Side-chain variants of an antibody Fv against the KH domain of Era

The target is the KH type-2 domain of the GTPase Era from Nitratidesulfovibrio vulgaris: LRQELPYSTAVDIEQWEEEEGRDQVIVNAVIYVARPSHKSMVIGKGGATIKEIGIEARKDIQELLEKRVHLELWVKVRE

The starting Fv has these heavy chain (HC) and light chain (LC) variable domains: VH: EVQLVESGGGLVQPGGSLRLSCAASGFTFSKYFMNWVRQAPGKGLEWVGQIIDGRDPYTTHYAESVKGRFTISRDDSKNSLYLQMNSLKTEDTAVYYCARDSVANTDGPIYWGQGTTVTVSS VL: DIVMTQTPLSLSVTPGQPASISCKSSQSLLTGSGIELLNWVLQKPGQSPQRLIYEVSNRDSGVPDRFSGSGSGTDFTLKISRVEAEDVGVYYCMQNTEPWTFGQGTKLEIK

Predicted complex (target, then binder):
């Protein structure tokens, strides 16, 4: 699912909610990396890399749930 | 509800400086990339630059036409985005919009402010 | 930077008739996920831009069914099946895969 993440990364889901009357699920997730230099690599030029990661994750989650997904991502350095 | 409100526009002479602000509300500002987009009178939309989300350091990117003259900054404690414009040229005359972008979602160009007008004229 | 090129730059359409706008990017917008961040934005006279379509073909809430988007890779199209008076304005394609870039805009007018 997360084919572009470095080996030393972890993902945590901070929030998951559905709103009644909307065909949409809200998911907040955090990507943890080991070092500040890894954070820069995960974000990429102009955010291009983190956007690609998020788009692929959202697509996979939407296919699993058969609903639209609003995915928010945050990158943190662990420690 | 998400709101973006630009301010600080005005009339300035070529070579002058001006600082624009964008006040944000209705969302967790620190989690979002922010963009400046401008539109010269009678012309199309032109991206000016971007500042990423994050805690430190903020990375900025600029259109070639403004590199070295414009600086984007943000103050997450005040939910505010800034555009410092130096060495202004008549070509910089435009309505300036701030716009939110997210890293994974459909929200990119959906939320725009109402714009603030900058006129660079002798 | 990814250059976005629109054709035509101006359209004059009889109400009730179809309209089609082409957008071509200087490089493929396909990501490894197969999703393309290609958007269509309408700016009505005197207003701020408003998004109509995201990810090539998805209409935003409140956008009429007569608007549809299609395409892939470098070639994208916005179609309006039956133009109405409220559709006048300037249409932009834009991408937000990398730092944003916009097409030149297509002005739609009613004949």
């Amino acid at each position: 699912l997360r084919q572009e993440l470095p080996y030393s990364t972890a993902v945590d889901i901070e929030q998951w909610e559905e709103e009644e009357g909307r065909d949409q699920v809200i998911v907040n997730a955090v990507i943890y990396v080991a070092r500040p230099s890894h954070k820069s690599m995960v974000i990429g030029k102009g955010g291009a890399t983190i956007k690609e990661i998020g788009i692929e994750a959202r697509k996979d989650i939407q296919e699993l749930l058969e609903k639209r997904v609003h995915l928010e991502l945050w990158v943190k350095v662990r420690e | 509800e998400v709101q973006l409100v630009e301010s600080g526009g005005g009339l300035v002479q070529p070579g002058g400086s001006l600082r624009l602000s964008c006040a944000a509300s209705g969302f967790t500002f620190s989690k979002y990339f922010m963009n400046w987009v401008r539109q010269a009178p009678g012309k199309g939309l032109e991206w000016v630059g971007q500042i990423i989300d994050g805690r430190d350091p903020y990375t900025t990117h600029y259109a070639e036409s403004v590199k070295g003259r414009f600086t984007i900054s943000r103050d997450d404690s005040k939910n505010s985005l800034y555009l410092q414009m130096n060495s202004l040229k008549t070509e910089d005359t435009a309505v300036y919009y701030c716009a939110r972008d997210s890293v994974a979602n459909t929200d990119g160009p959906i939320y725009w402010g109402q714009g603030t007008t900058v006129t660079v004229s002798s | 930077d990814i250059v976005m090129t629109q054709t035509p730059l101006s359209l004059s359409v009889t109400p009730g008739q179809p309209a089609s706008i082409s957008c071509k990017s200087s490089q493929s917008l396909l990501t490894g996920s197969g999703i393309e961040l290609l958007n269509w934005v309408l700016q009505k006279p005197g207003q701020s831009p408003q998004r109509l379509i995201y990810e090539v073909s998805n209409r935003d809430s409140g956008v009429p069914d007569r608007f549809s988007g299609s395409g892939s890779g470098t070639d994208f199209t916005l179609k309006i099946s039956r133009v109405e008076a409220e559709d006048v304005g300037v249409y932009y394609c834009m991408q937000n895969t990398e730092p944003w870039t916009f097409g030149q805009g297509t002005k739609l007018e009613i004949k």

The site comprises helical target residues between K39 and K59, an intervening glycine-rich loop from G44 to G47, and a strand from R68 to V75. Binder residues are marked HC or LC, and numbering is sequential along each chain. All structures and outcomes come from a model that predicts the complex and scores its interface, and none is confirmed by experiment. Each mutant is made from, and compared with, the best design so far, called the baseline.

LC L37G+T97A leaves predicted affinity essentially unchanged. The swaps trim side chains in CDR-L1 and CDR-L3, but neither the start nor the mutant docks reliably, so the comparison says little about these positions. The start remains the baseline.

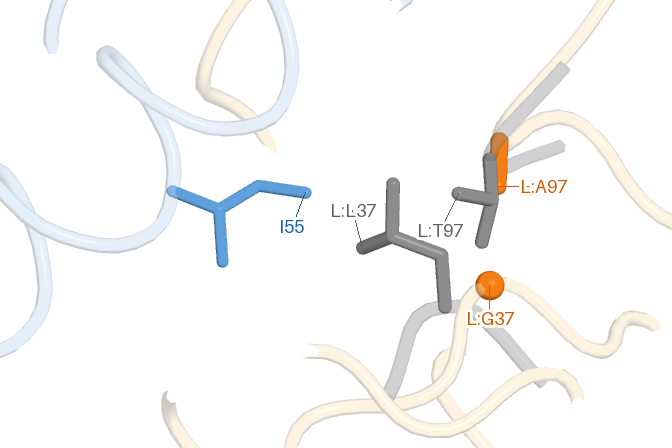
LC L37G and T97A are shown with target I55, with old side chains in gray, new ones in orange and target residues in blue. Each close-up shows one of several predicted models, with close polar atoms joined by dashes; some don't hold up in repeat predictions, and the text doesn't count them.

With HC G54L + LC P99F, predicted affinity increases. The Fv now takes up a defined position, with HC L54 in CDR-H2 against target I43 and LC F99 in CDR-L3 against target K45 and G46. The added nonpolar surface plausibly anchors it around the glycine-rich loop, although the share of each swap is unknown. Both enter the baseline.

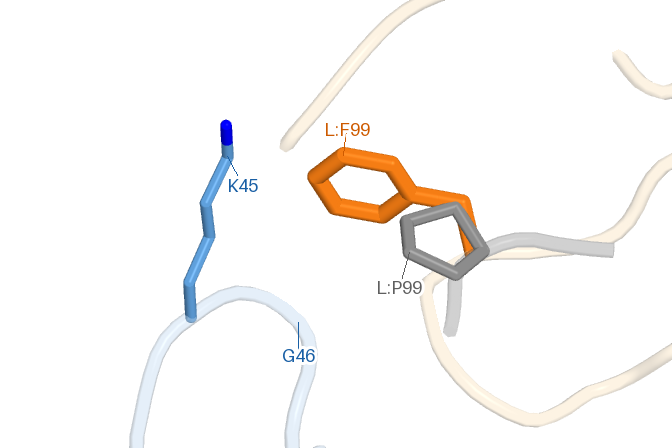
LC P99F is shown with target K45 and G46.

The mutant HC S30G+Y32N+D107G + LC S33F is inferior by the score. In the baseline, HC Y32 hydrogen-bonds to target E72, while LC S33 rests on target E56 and bonds through its backbone to target K59. HC D107 only grazes target H70, and HC S30 has no consistent partner. The mutant cannot be placed reliably. Lost polar contacts, a bulky phenylalanine or loops loosened by glycine could each contribute.

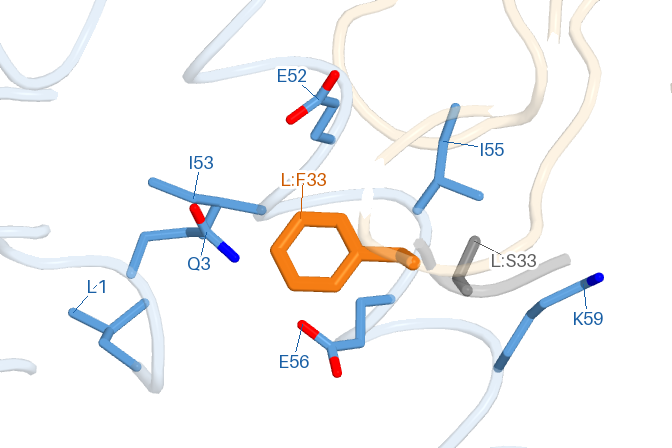
LC S33F is shown with target residues including E52, I55, E56 and K59.

Predicted affinity decreases for HC L54W+V103E+D107T + LC I35K, and the binding mode becomes uncertain. The baseline pairs HC L54 with target I43, HC V103 with target I50, and LC I35 with target I55 and K59, while HC D107 is marginal. Glutamate and lysine bring charge to nonpolar contacts, probably at a cost in desolvation, though the other swaps may also matter.

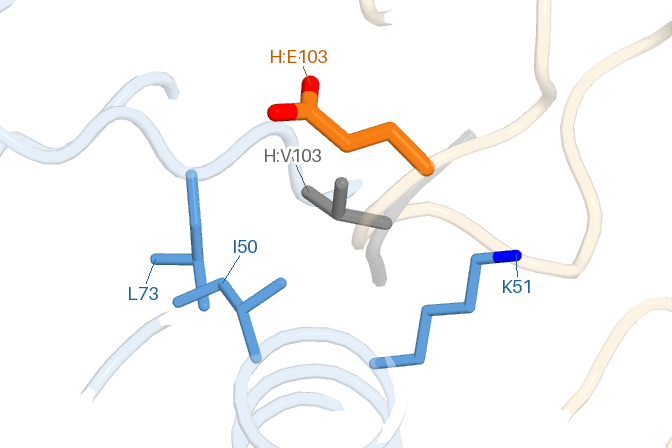
HC V103E is shown with target I50, K51 and L73.

HC G108E, a single swap in CDR-H3, is superior by the score. The glycine has no lasting contact, whereas the glutamate hydrogen-bonds to H70 on the target strand. Salt bridges also form from HC D107 to target R58 and from LC E55 to target K59, and LC T31 hydrogen-bonds to target E52. These polar gains appear to outweigh the lost packing of HC V103, HC A104 and LC I35 against target I50, L73 and K59, respectively. The swap is carried forward.

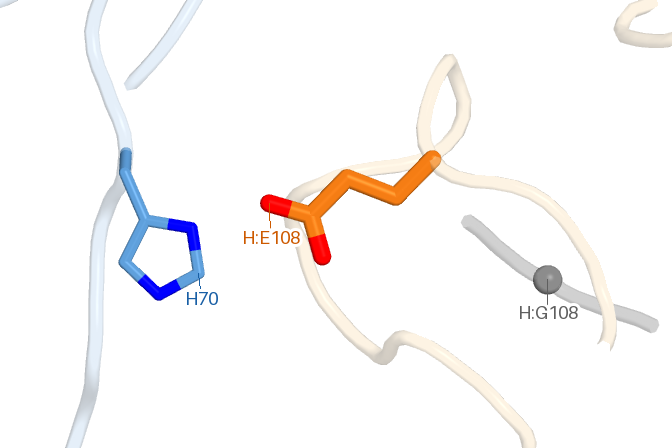
HC G108E is shown with target H70, with the old binder superposed on the new pose.

HC A104P decreases predicted affinity. The alanine lies against target G54 in the helix, but the proline meets target L73 on the strand, and the Fv shifts. HC K31, F33 and L54 lose their packing against target E72, K51 and I43, respectively. Some packing is gained elsewhere, yet HC E108 comes near the like charge of target E72. Proline's restricted backbone may reshape CDR-H3 enough to displace the other loops.

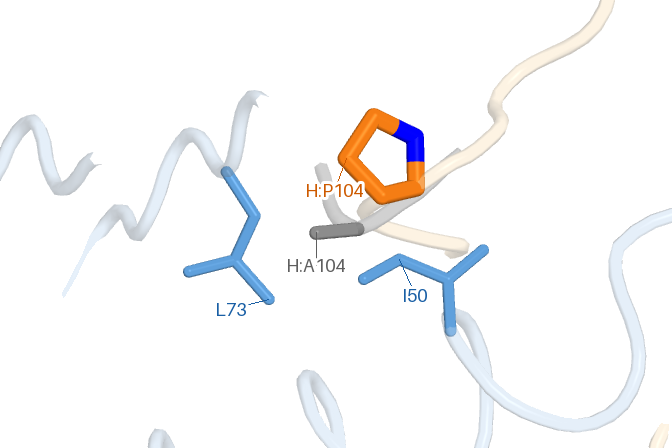
HC A104P is shown with target I50 and L73, with the old binder overlaid on the new pose.

By the score, HC R55D is inferior to the baseline. The arginine, in CDR-H2, lies against target W74. The aspartate instead forms a salt bridge with target K39, as does HC D53, while HC K31 loses its salt bridge to target E72. The new ion pairs apparently fail to repay the contacts given up along the strand, where a short carboxylate is a poor partner for the tryptophan ring.

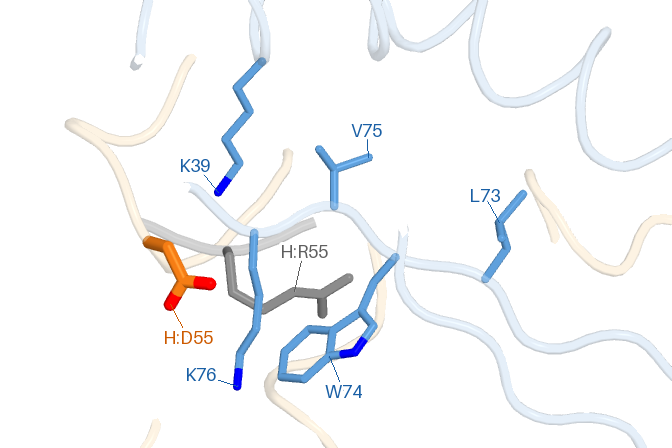
HC R55D is shown with target K39 and L73 through K76.

For HC A104V+N105Y+E108S + LC I35D, predicted affinity decreases sharply, and no dependable pose remains. In the baseline, HC N105 hydrogen-bonds to target R58, H70 and the L71 backbone, an arrangement that tyrosine is unlikely to reproduce. Serine probably lacks the reach of HC E108 toward target H70. Aspartate at LC 35 puts an acid where isoleucine meets target E52 and I55. These effects cannot be separated from each other or from enlarging HC A104 beside target G54.

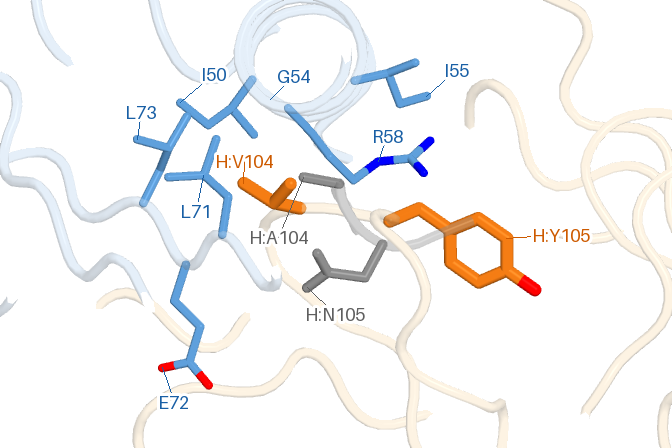
HC A104V and N105Y are shown with target residues including G54, R58 and L71.

HC D101E+A104V increases predicted affinity. The longer acid at HC 101 preserves the salt bridge to target K51, and the valine extends alanine's contact with target G54 to R58 and L71. Glycine leaves a hollow on a helix surface, which valine plausibly fills better, though its effect is not isolated. LC I35 also reaches target E56 and the LC E98 backbone bonds to target K51, while LC T31 loses its hydrogen bond to target E52. Both swaps are kept, and the result suggests that valine was not the main liability in the preceding mutant.

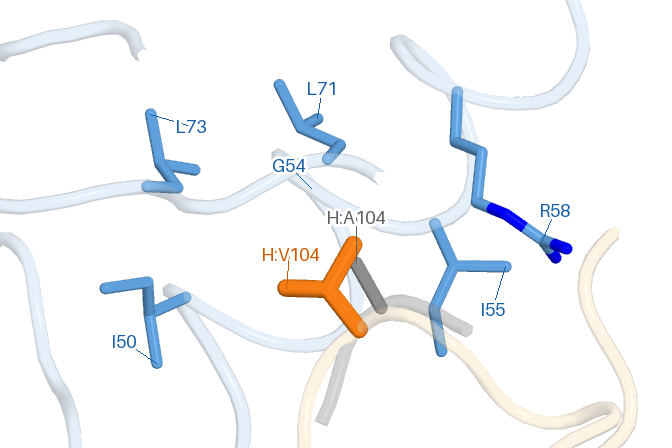
HC A104V is shown with target residues including G54, R58 and L71.

The combination HC I52M+R55I+D56T + LC S33N is superior by the score. In CDR-H2, HC M52 reaches target G46, where isoleucine had no stable contact. HC I55 gives up arginine's hydrogen bond to the target L73 backbone but covers target V75 as well as W74. HC T56 settles against target I43, whereas the aspartate merely brushed target K39. LC N33 stays against target E52 and E56 and, unlike serine, hydrogen-bonds to both. HC V104 loses touch with target R58. Closer nonpolar fit in CDR-H2 is a reasonable but unisolated explanation, and all four swaps join the baseline.

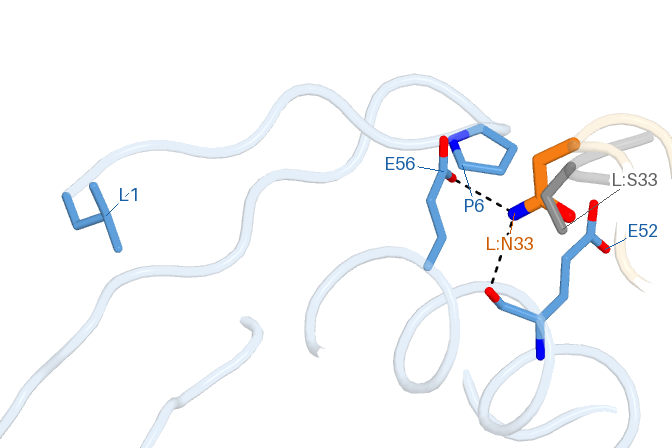
LC S33N is shown with target L1, P6, E52 and E56.

Predicted affinity decreases with HC V104M+T106L. The methionine retains valine's contacts with target G54 and L71 and adds target I50 and L73, while leucine, like threonine, sits on target I55. The HC I55 backbone gains a bond to target K39, but LC N33 no longer fits snugly against target E52 and E56. A bulkier CDR-H3 may gain local contact at the expense of CDR-L1.

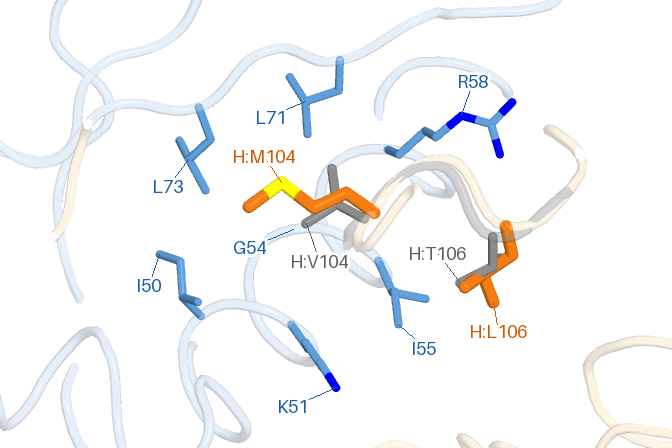
HC V104M and T106L are shown with target residues including I50, G54, I55, L71 and L73.

HC K31N+M52L+I55D+N105P is far inferior by the score. HC N31 trades lysine's salt bridge to target E72 for contact with target W74, and HC L52 leaves target G46 and only skims I43. HC D55 turns from target W74 and V75 to V77 and a salt bridge with K39. HC P105 touches target H70 and E72 but lacks asparagine's hydrogen bonds. The links from HC D107 to target R58 and from HC E108 to target H70 also disappear, suggesting wider damage to the polar network of CDR-H3.

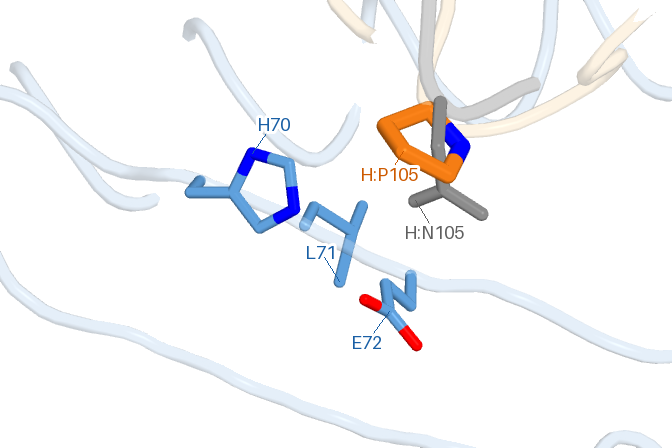
HC N105P is shown with target H70, L71 and E72, with the old binder superposed on the new pose.

With HC M52L+N105P alone, predicted affinity decreases steeply, so the other two swaps are not needed for a large loss. Here HC L52 keeps methionine's contact with target G46. HC P105 lies against target I55, without the bonds to target R58 and the L71 backbone, and HC E108 again loses its bond to target H70. Proline, which cannot donate a hydrogen bond, is the likelier cause, although it is not tested on its own.

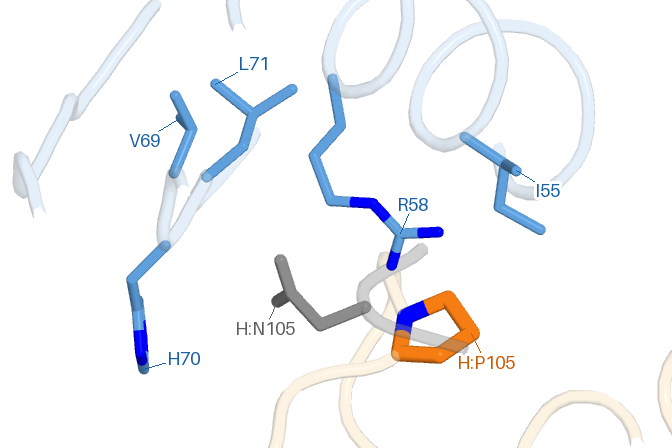
HC N105P is shown with target I55, R58, V69, H70 and L71.

The single swap HC D107L causes a large decrease in predicted affinity. The aspartate forms a salt bridge with target R58, and with leucine the model finds no convincing placement for the Fv. The two side chains branch similarly, which points to the negative charge as the important feature.

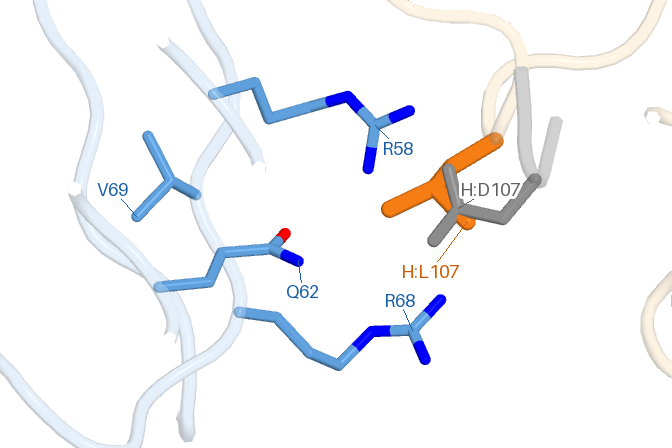
HC D107L is shown with target R58, Q62, R68 and V69.

LC E55Q+T97L proves inferior by the score. In CDR-L2, the neutral amide forfeits the salt bridge to target K59 and makes only glancing contact with target I55. LC L97 sits more firmly on target A48 than threonine does, but LC N33 loses its packing against target E52 and E56. The added nonpolar contact seems too little to offset these losses.

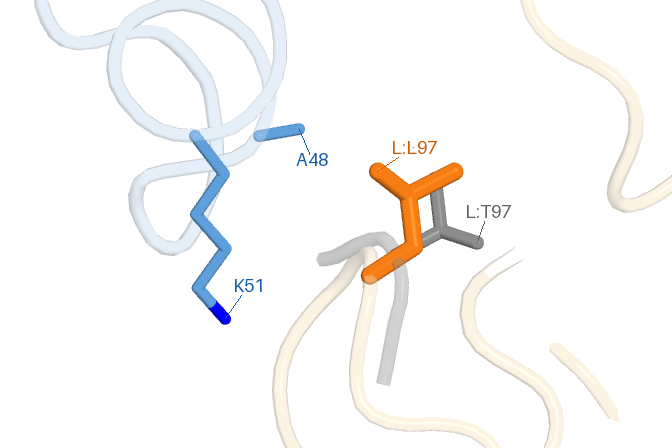
LC T97L is shown with target A48 and K51.

For LC L37V+T97S, predicted affinity decreases greatly. LC L37 lies against target K51 and I55, whereas the shorter valine scarcely reaches the latter, and LC N33 also loosens from target E52. Serine at LC 97, like threonine, makes only faint contacts around target A48. Lost reach at LC 37 is therefore the more likely cause. The earlier tolerance of glycine there probably reflects a starting design with no defined interface to lose.

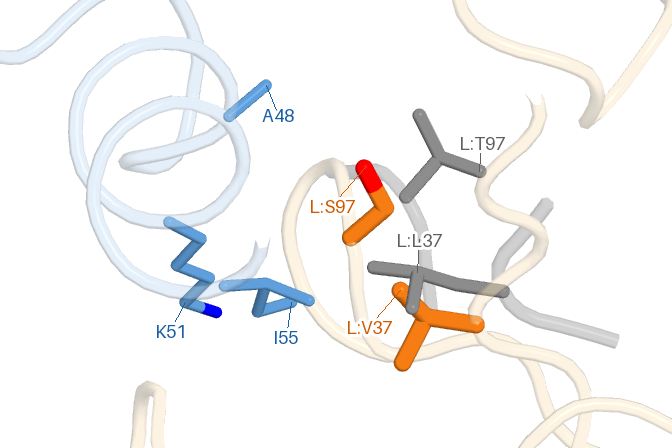
LC L37V and T97S are shown with target A48, K51 and I55.

The best design overall carries HC I52M+G54L+R55I+D56T+D101E+A104V+G108E + LC S33N+P99F. It is far superior to the start by the score, and its interface is predicted with moderate confidence.

Its sequence is: VH: EVQLVESGGGLVQPGGSLRLSCAASGFTFSKYFMNWVRQAPGKGLEWVGQIMDLITPYTTHYAESVKGRFTISRDDSKNSLYLQMNSLKTEDTAVYYCARESVVNTDEPIYWGQGTTVTVSS VL: DIVMTQTPLSLSVTPGQPASISCKSSQSLLTGNGIELLNWVLQKPGQSPQRLIYEVSNRDSGVPDRFSGSGSGTDFTLKISRVEAEDVGVYYCMQNTEFWTFGQGTKLEIK

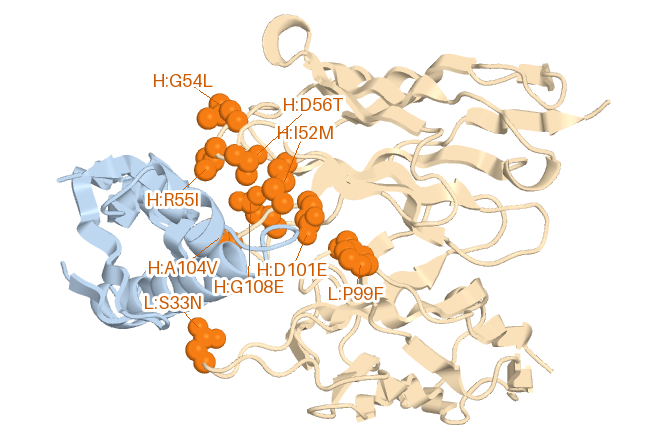
The final complex is shown with the target in pale blue, the binder in pale orange and side chains that differ from the start as orange spheres.

Against this target, the predictions favor a CDR-H3 with acids at HC 101, 107 and 108, facing target K51, R58 and H70; single swaps support the last two. Within that loop they favor a hydrogen-bonding asparagine at HC 105 and a compact valine at HC 104, over target G54. Around it, the preferred design sets uncharged, mostly nonpolar side chains at HC 52 and 54 to 56 against target I43, G46, W74 and V75, with HC L54 now on target W74. An aromatic ring at LC 99 meets target K45. The target helix from K51 to E56 is matched by full-length aliphatic residues at LC 35 and 37 and a small polar one at LC 33, while LC E55 and HC K31 complement the charges of target K59 and E72. The predictions disfavor proline at HC 104, aspartate at HC 55 and leucine in place of the acid at HC 107. On the weaker evidence of combined swaps, they also disfavor replacing HC N105, further bulk at HC 104 and 106, charge at LC 35, a neutral LC 55 and a shortened LC 37.